Editing a minibinder against ribosome-binding factor A

The target is ribosome-binding factor A from Burkholderia vietnamiensis: MSRKRTSPNRNVQIADQIQRDLSELIMREVKDPRIGIVTIQSVELTPDYAHAKVYFTALTGDPEKTQEALNHASGHLHNLLFKRLHIHTVPTLHFHYDQTIEKAVEMSRLIKEANSTRAKDDDEAGAPAQDD

The starting binder is a helical design of 94 residues: HDDENPSLETREAQWRAVTAYNNARRRLAADPGNPRYVREVERRAREMIPVLGRFLPRRAAKNLRKLAARPFSSATLERVLRRLVRLLEEALAQ

This is the structural model for those sequences.
Amino acid sequence: MSRKRTSPNRNVQIADQIQRDLSELIMREVKDPRIGIVTIQSVELTPDYAHAKVYFTALTGDPEKTQEALNHASGHLHNLLFKRLHIHTVPTLHFHYDQTIEKAVEMSRLIKEANSTRAKDDDEAGAPAQDD
Amino acid sequence: HDDENPSLETREAQWRAVTAYNNARRRLAADPGNPRYVREVERRAREMIPVLGRFLPRRAAKNLRKLAARPFSSATLERVLRRLVRLLEEALAQ
Repeated sequence: MSRKRTSPNRNVQIADQIQRDLSELIMREVKDPRIGIVTIQSVELTPDYAHAKVYFTALTGDPEKTQEALNHASGHLHNLLFKRLHIHTVPTLHFHYDQTIEKAVEMSRLIKEANSTRAKDDDEAGAPAQDD
Repeated sequence: HDDENPSLETREAQWRAVTAYNNARRRLAADPGNPRYVREVERRAREMIPVLGRFLPRRAAKNLRKLAARPFSSATLERVLRRLVRLLEEALAQ
């Protein structure tokens, strides 16, 4: 018997597909110089599939300005996504900067600082004295 | 002659390299200190540097590619990545 509940798993499948298609569409179609090198990290769909929160990171550029530019392009991207997916309803796209990686980097830095309370200059090459 | 507008193939490679690096960073963030995830982050970063270097002036890209070919500590790698990001931001600001 392979009949399964489709509602929760279908939400994830659609969100994953949107993530993949948006990543390609942004790379290929968006030419706004305010949008540098971005990565779509995750997509969260509302239960009614009407709205998608699209979390992104940016390797370059100001996150706030990048978010503004992506949201300005969201209607264009929605139209492209509609053509690509051939589904009756495509969610509206709302881009949000994903701070998870930045928070994890900050936590790792704080742990390293706590562990190096007695950092010393032993050997010039053998002691990683500091990070910057 | 250099390609001032990277080809679509080059942009795809850049996107894939950055995505793999960011995913590795997220995995490490969920389990800090895990040696497997540390190695994965380092591997993806080393792969990313020469790919993103194609977006830089030739001299800077050549130097970064040479650095990426050498083994170095995680602290040195992080400094190389921060320098790479700064150079990319300058190049994109035009």

The site on the target spans a helix bearing S23, M27 and R28, loops containing I37, L59 and D98, strand residues T39, Q41 and T57, and a helical stretch from T100 to K112. All structures and binding outcomes here are computed predictions, not measurements. Each candidate makes one edit to the parent sequence, meaning the best binder so far.

1. Problem: Identify the impact of A29E on predicted binding strength. Solution: It decreases. The edit puts a negative charge in binder helix 1, but neither version has a reliable placement on the target, so contacts cannot explain the drop. The starting design remains the parent sequence.

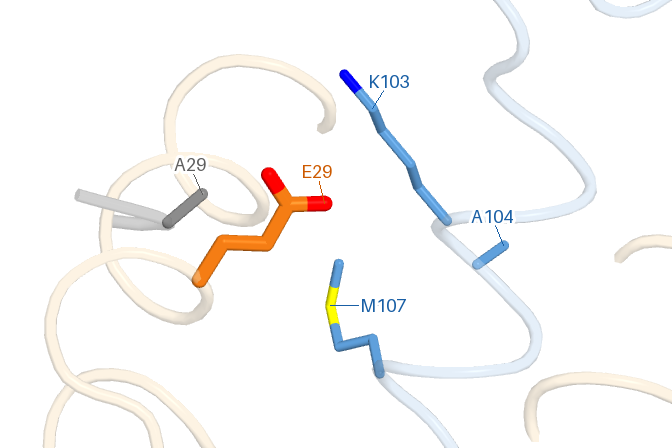
A29E near target K103, A104 and M107, with the old side chain in gray, the new one in orange and target residues in blue. The close-ups each come from a single predicted structure, whose polar contacts are dashed; a bond that most other predictions lack is treated as absent in the text.

2. Problem: Does F55R improve modelled binding to the target? Solution: Yes, by a large margin. With phenylalanine at this helix 3 position, the binder has no well-defined binding mode. With arginine it finds one, and R55 rests against target I37. Arginine's carbon stem can cover a hydrophobic side chain while its charged tip stays in water, which may favor this arrangement. F55R is carried forward.

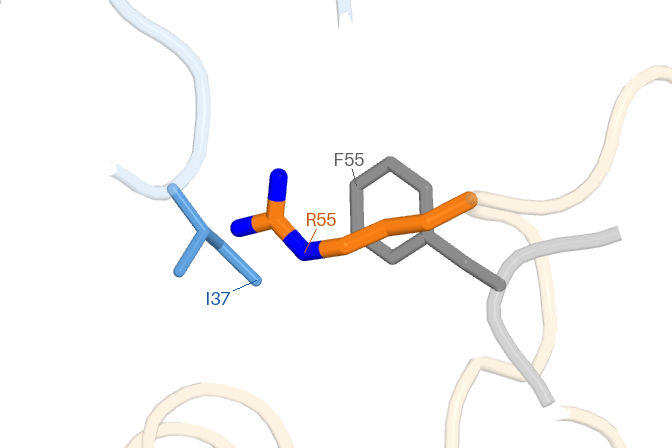
F55R beside target I37.

3. Problem: Is the R26A candidate predicted to bind worse than the parent sequence? Solution: Yes, far worse. Binder R26, in helix 1, forms a salt bridge with target D98 and lies against Q41, D98 and T100. Alanine has neither the charge nor the reach for this, which probably explains why the candidate no longer docks convincingly. R26 stays.

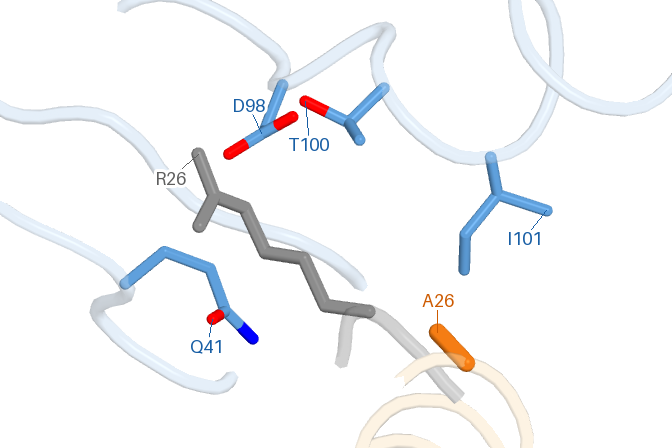
R26A overlaid on the parent's pose, with target Q41, D98, T100 and I101.

4. Problem: Could N23L boost the binder's predicted affinity? Solution: No, it likely reduces it sharply. Binder N23, in helix 1, hydrogen bonds to target Q41. Leucine is similar in size but has no polar group, and with it the binder's placement becomes uncertain. A greasy side chain seems a poor match for this polar spot, and the edit is dropped.

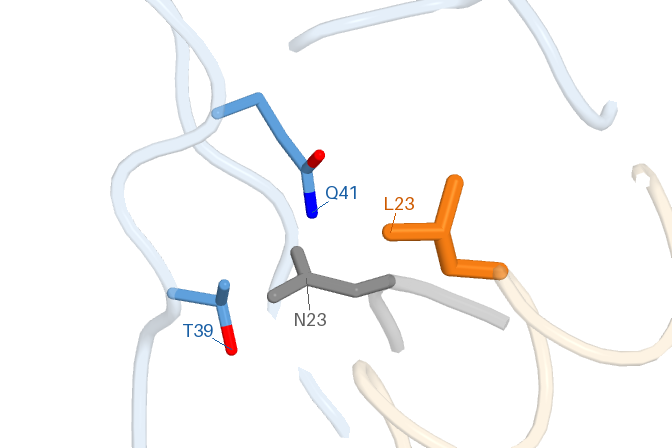
N23L overlaid on the parent's pose, with target T39 and Q41.

5. Problem: Would W15V be expected to bind any differently from the parent sequence? Solution: Yes, much more weakly in the model. From helix 1, binder W15 nestles against target S23, M27 and I37 and hydrogen bonds to the backbone of V38. Valine can neither span that patch nor donate a side-chain hydrogen bond, plausibly why no clear complex emerges. W15 is kept.

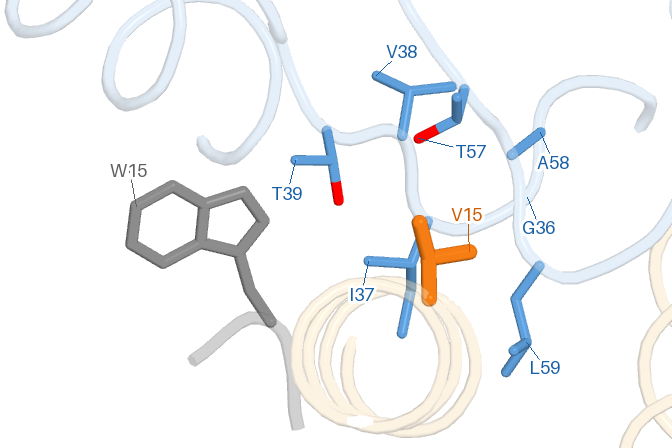
W15V overlaid on the parent's pose, with target residues including I37, V38 and T39.

6. Problem: Briefly, what does M48L do to predicted binding? Solution: It impairs it severely. Binder M48, in helix 2, touches target L59, whereas the leucine candidate has no dependable pose. Both residues are hydrophobic, so the fit may require methionine's longer, flexible, unbranched chain. M48 remains.

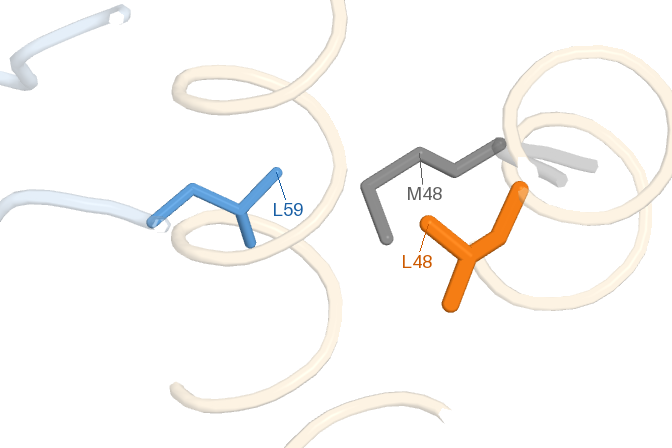
M48L overlaid on the parent's pose, with target L59.

7. Problem: Identify the impact of N23G on computed binding strength. Solution: It falls steeply, and the docking becomes unreliable. Glycine removes the amide that bonds to target Q41 and tends to loosen helices. Since leucine also fails here, the shared loss of a polar side chain is a reasonable suspect. N23 stays.

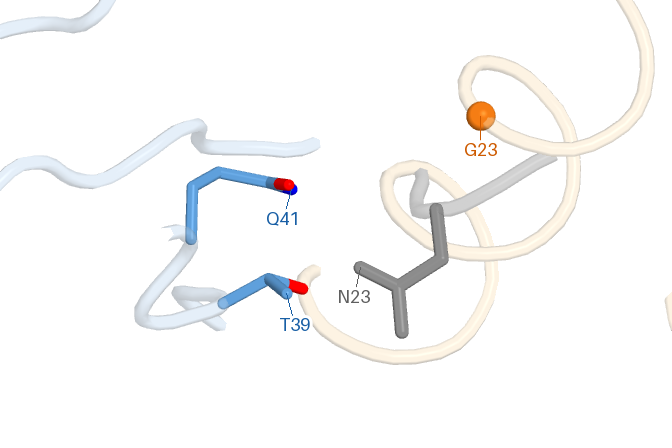
N23G overlaid on the parent's pose, with target T39 and Q41.

8. Problem: Does A75P improve predicted binding? Solution: No, it makes it much worse. Binder A75, in helix 4, has no consistent contact with the target, yet proline leaves the binder without a clear placement. Proline lacks a backbone NH and restricts the chain's geometry, so it may distort the binder itself. The edit is discarded.

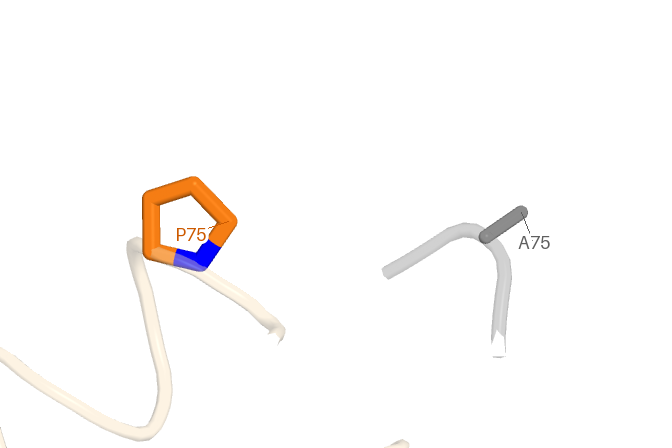
A75P overlaid on the parent's pose, with no target residue close enough to draw.

9. Problem: Is the L52I candidate modelled as a weaker binder than the parent sequence? Solution: Yes, by a wide margin. Binder L52 reaches from a loop to target L59, and with isoleucine the complex is no longer well defined. Moving the side chain's branch closer to the backbone may spoil the packing or the loop's shape. L52 is retained.

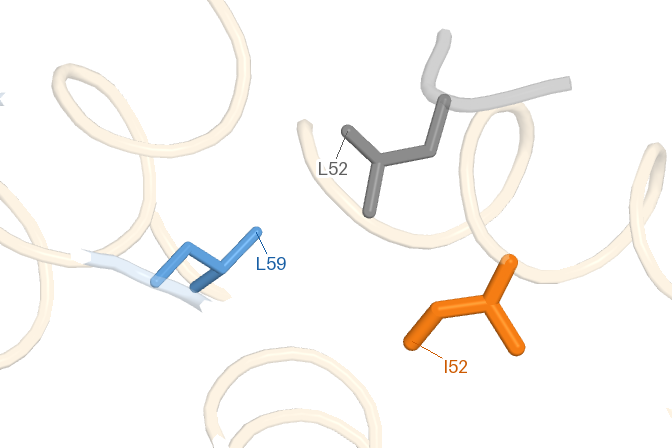
L52I overlaid on the parent's pose, with target L59.

10. Problem: Could R25M boost predicted affinity? Solution: Yes, it likely does. Both residues at this helix 1 position lean on target I101, but methionine does so without a charge, which probably suits that hydrophobic partner better. Elsewhere, binder L52 and L56 gain contacts with target T60 and I37 respectively, and binder N63 hydrogen bonds to the backbone of target A58. Binder N23 loses its bond to target Q41, so that bond is apparently dispensable here. Packing also lapses between binder R26 and target D98, and between binder A29 and target T100. R25M joins F55R in the parent sequence.

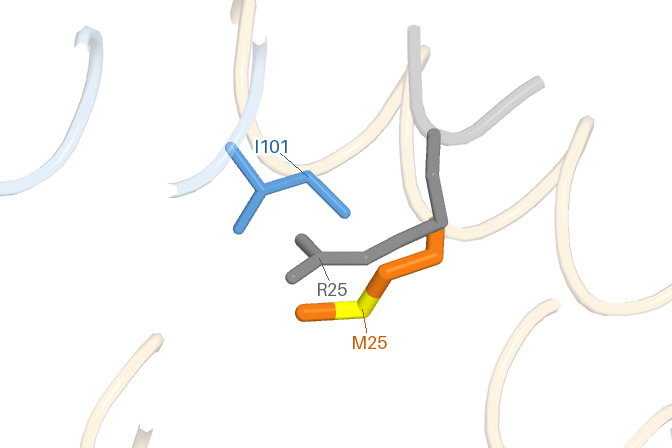
R25M beside target I101.

11. Problem: Would L84N change how strongly the binder is predicted to bind? Solution: No, essentially not. Neither residue at this helix 4 position steadily touches the target. The pose shifts, separating binder L52 from target T60 and costing binder S73 its hydrogen bond to the target's S108 backbone and its contact with K112. Those interactions appear to matter little. The edit is not kept.

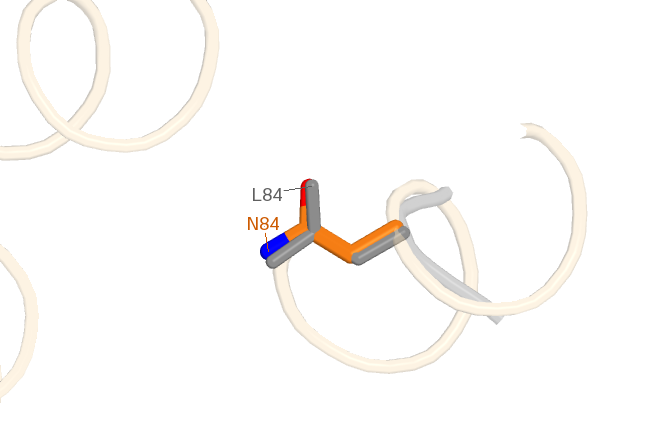
L84N, with no target residue close enough to draw.

12. Problem: Briefly, how does N22V affect modelled binding? Solution: It impairs it greatly. Binder N22, in helix 1, sits against target T39 and hydrogen bonds to both T39 and T57. Valine offers these threonines no polar partner and is a modest helix former, either of which could explain the loss of a credible pose. N22 stays.

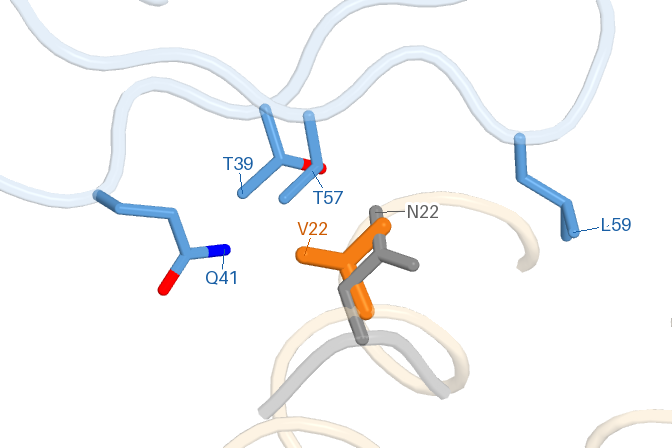
N22V overlaid on the parent's pose, with target T39, Q41, T57 and L59.

13. Problem: Identify the impact of P57K on predicted binding strength. Solution: It increases. Neither residue at this helix 3 position makes a lasting target contact, and binder L52 and S73 stop packing against target T60 and S108 respectively. The contacts do not explain the gain, though replacing proline may let the helix settle more favorably. P57K is carried forward with R25M/F55R.

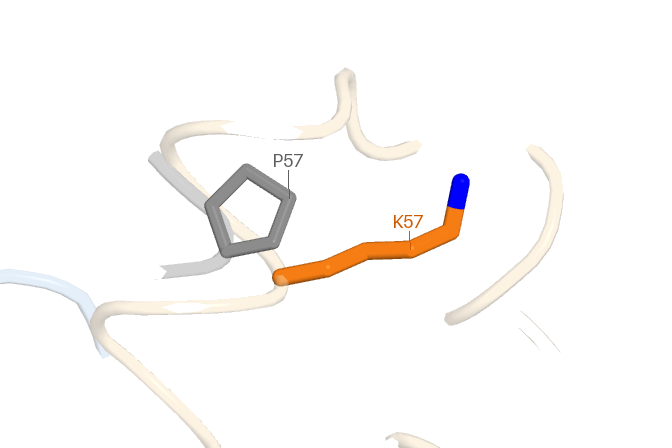
P57K, with no target residue close enough to draw.

14. Problem: Does V85I improve computed binding? Solution: No, it is roughly neutral. The edit adds one carbon at a helix 4 position that does not engage the target before or after. The parent sequence stands.

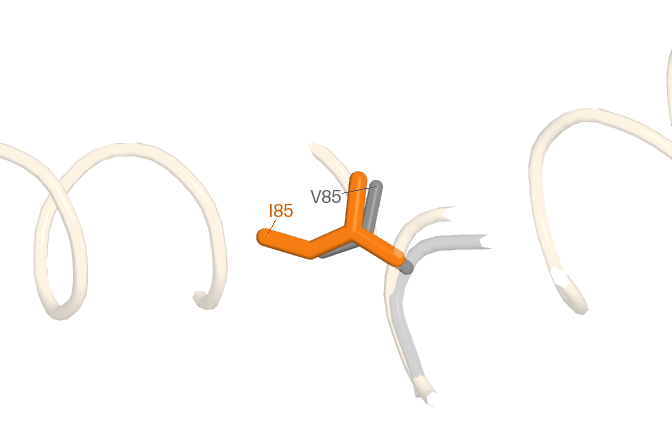
V85I, with no target residue close enough to draw.

15. Problem: Is the A13R candidate expected to bind worse than the parent sequence? Solution: No, it is about equivalent. Like alanine, arginine at this helix 1 position finds no regular partner on the target. Binder S73 regains its contact with target S108, to no evident benefit. A13 stays.

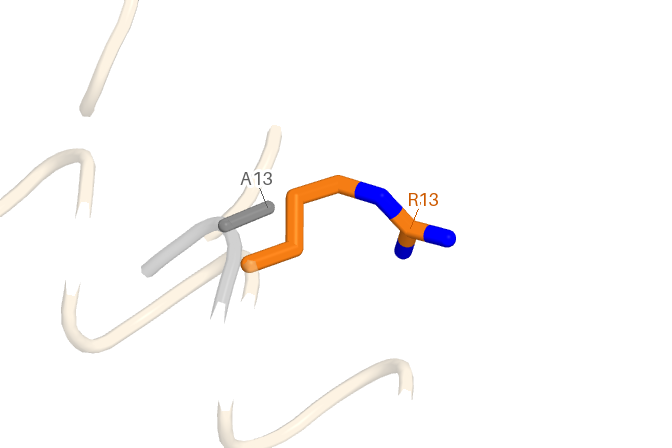
A13R, with no target residue close enough to draw.

16. Problem: Could N63H boost modelled affinity? Solution: No, it likely stays level. Binder N63, in helix 3, hydrogen bonds to the backbone of target L59 and G61. Histidine instead rests against target P63, while binder N23 recovers its bond to target Q41. The gains and losses may cancel, and N63 is kept.

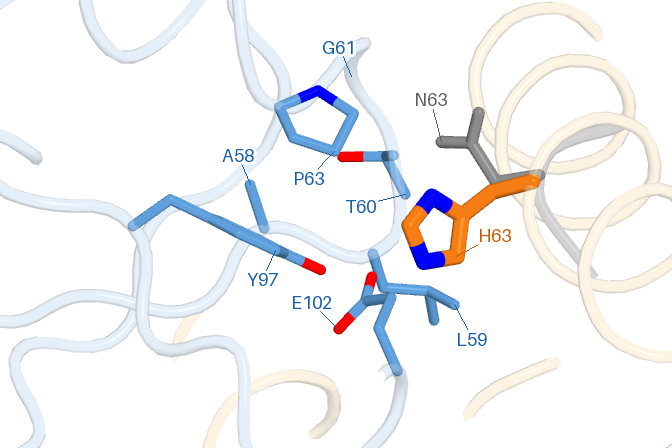
N63H with target residues including L59, G61 and P63.

17. Problem: Would R26K be predicted to bind any differently from the parent sequence? Solution: No, essentially no differently. Lysine keeps the salt bridge to target D98 and the packing against T100, while giving up arginine's contact with Q41 and hydrogen bond to T100. Set beside R26A, this suggests that a long, positively charged side chain is what counts. The parent sequence retains R26.

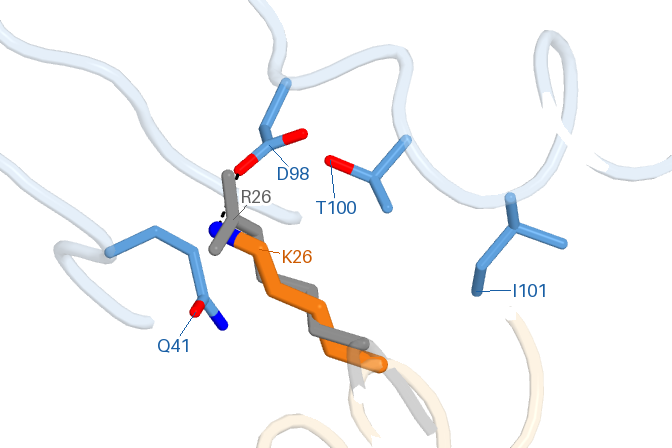
R26K with target Q41, D98, T100 and I101.

18. Problem: Briefly, what does Q14I do to predicted binding? Solution: It impairs it. Binder Q14, in helix 1, only grazes target I37. Isoleucine makes fuller contact, but binder L56 loses its own hold on I37, while binder S73 picks up target S108. The new side chain may displace a more useful interaction. The edit is dropped.

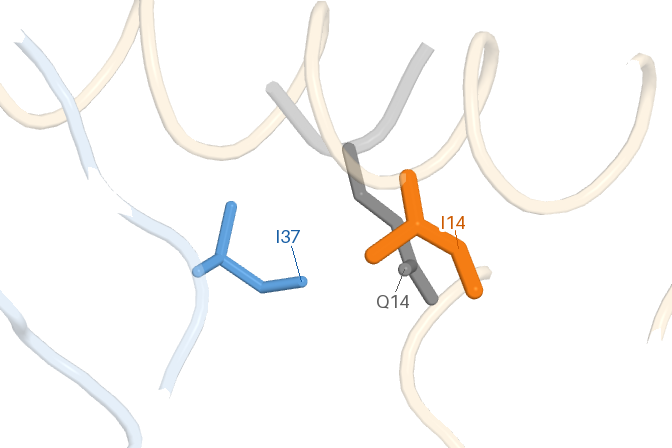
Q14I beside target I37.

The best design overall is R25M/F55R/P57K, which has a confidently modelled interface and is predicted to bind far better than the start: HDDENPSLETREAQWRAVTAYNNAMRRLAADPGNPRYVREVERRAREMIPVLGRRLKRRAAKNLRKLAARPFSSATLERVLRRLVRLLEEALAQ

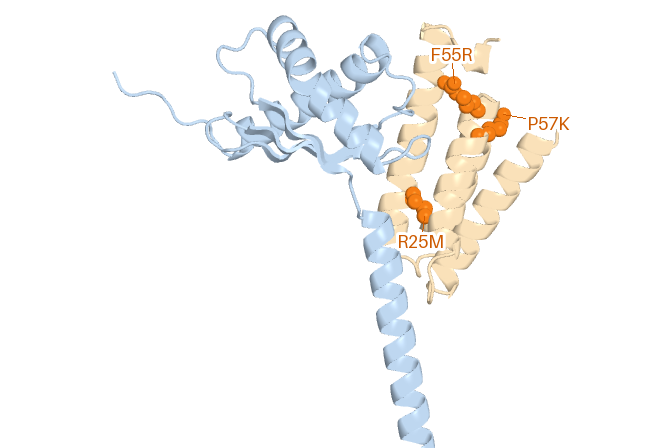
The final complex, with the target in pale blue, the binder in pale orange and the R25M/F55R/P57K side chains as orange spheres.

Against this target, the predictions favor a binder whose helix 1 matches each patch it crosses. That means a large aromatic hydrogen bond donor at 15 for target M27, I37 and the V38 backbone, and asparagines at 22 and 23 beside the polar strand residues. It also means an uncharged hydrophobic residue at 25 for target I101, and arginine or lysine at 26 for target D98. Binder L8 and E12 extend the interface to target M27 and R28, though no edit tests them.

Around target L59, shape appears to matter as much as hydrophobicity, and the predictions prefer binder M48 and L52 to close relatives. Binder position 63 accepts asparagine or histidine. Arginine is favored over phenylalanine at 55, and lysine over proline at 57. Binder L52, R55 and K57 are not among the final design's target contacts, so their value there may be indirect.

The predictions argue against shrinking binder W15 or R26 to small residues, removing the amides at 22 and 23, placing proline at 57 or 75, and adding isoleucine at 14, where it may compete with binder L56 for target I37. Glutamate at 29 is also disfavored, though it is tested only in the starting design. The edits at binder positions 13, 84 and 85, which lack steady target contacts, make little predicted difference.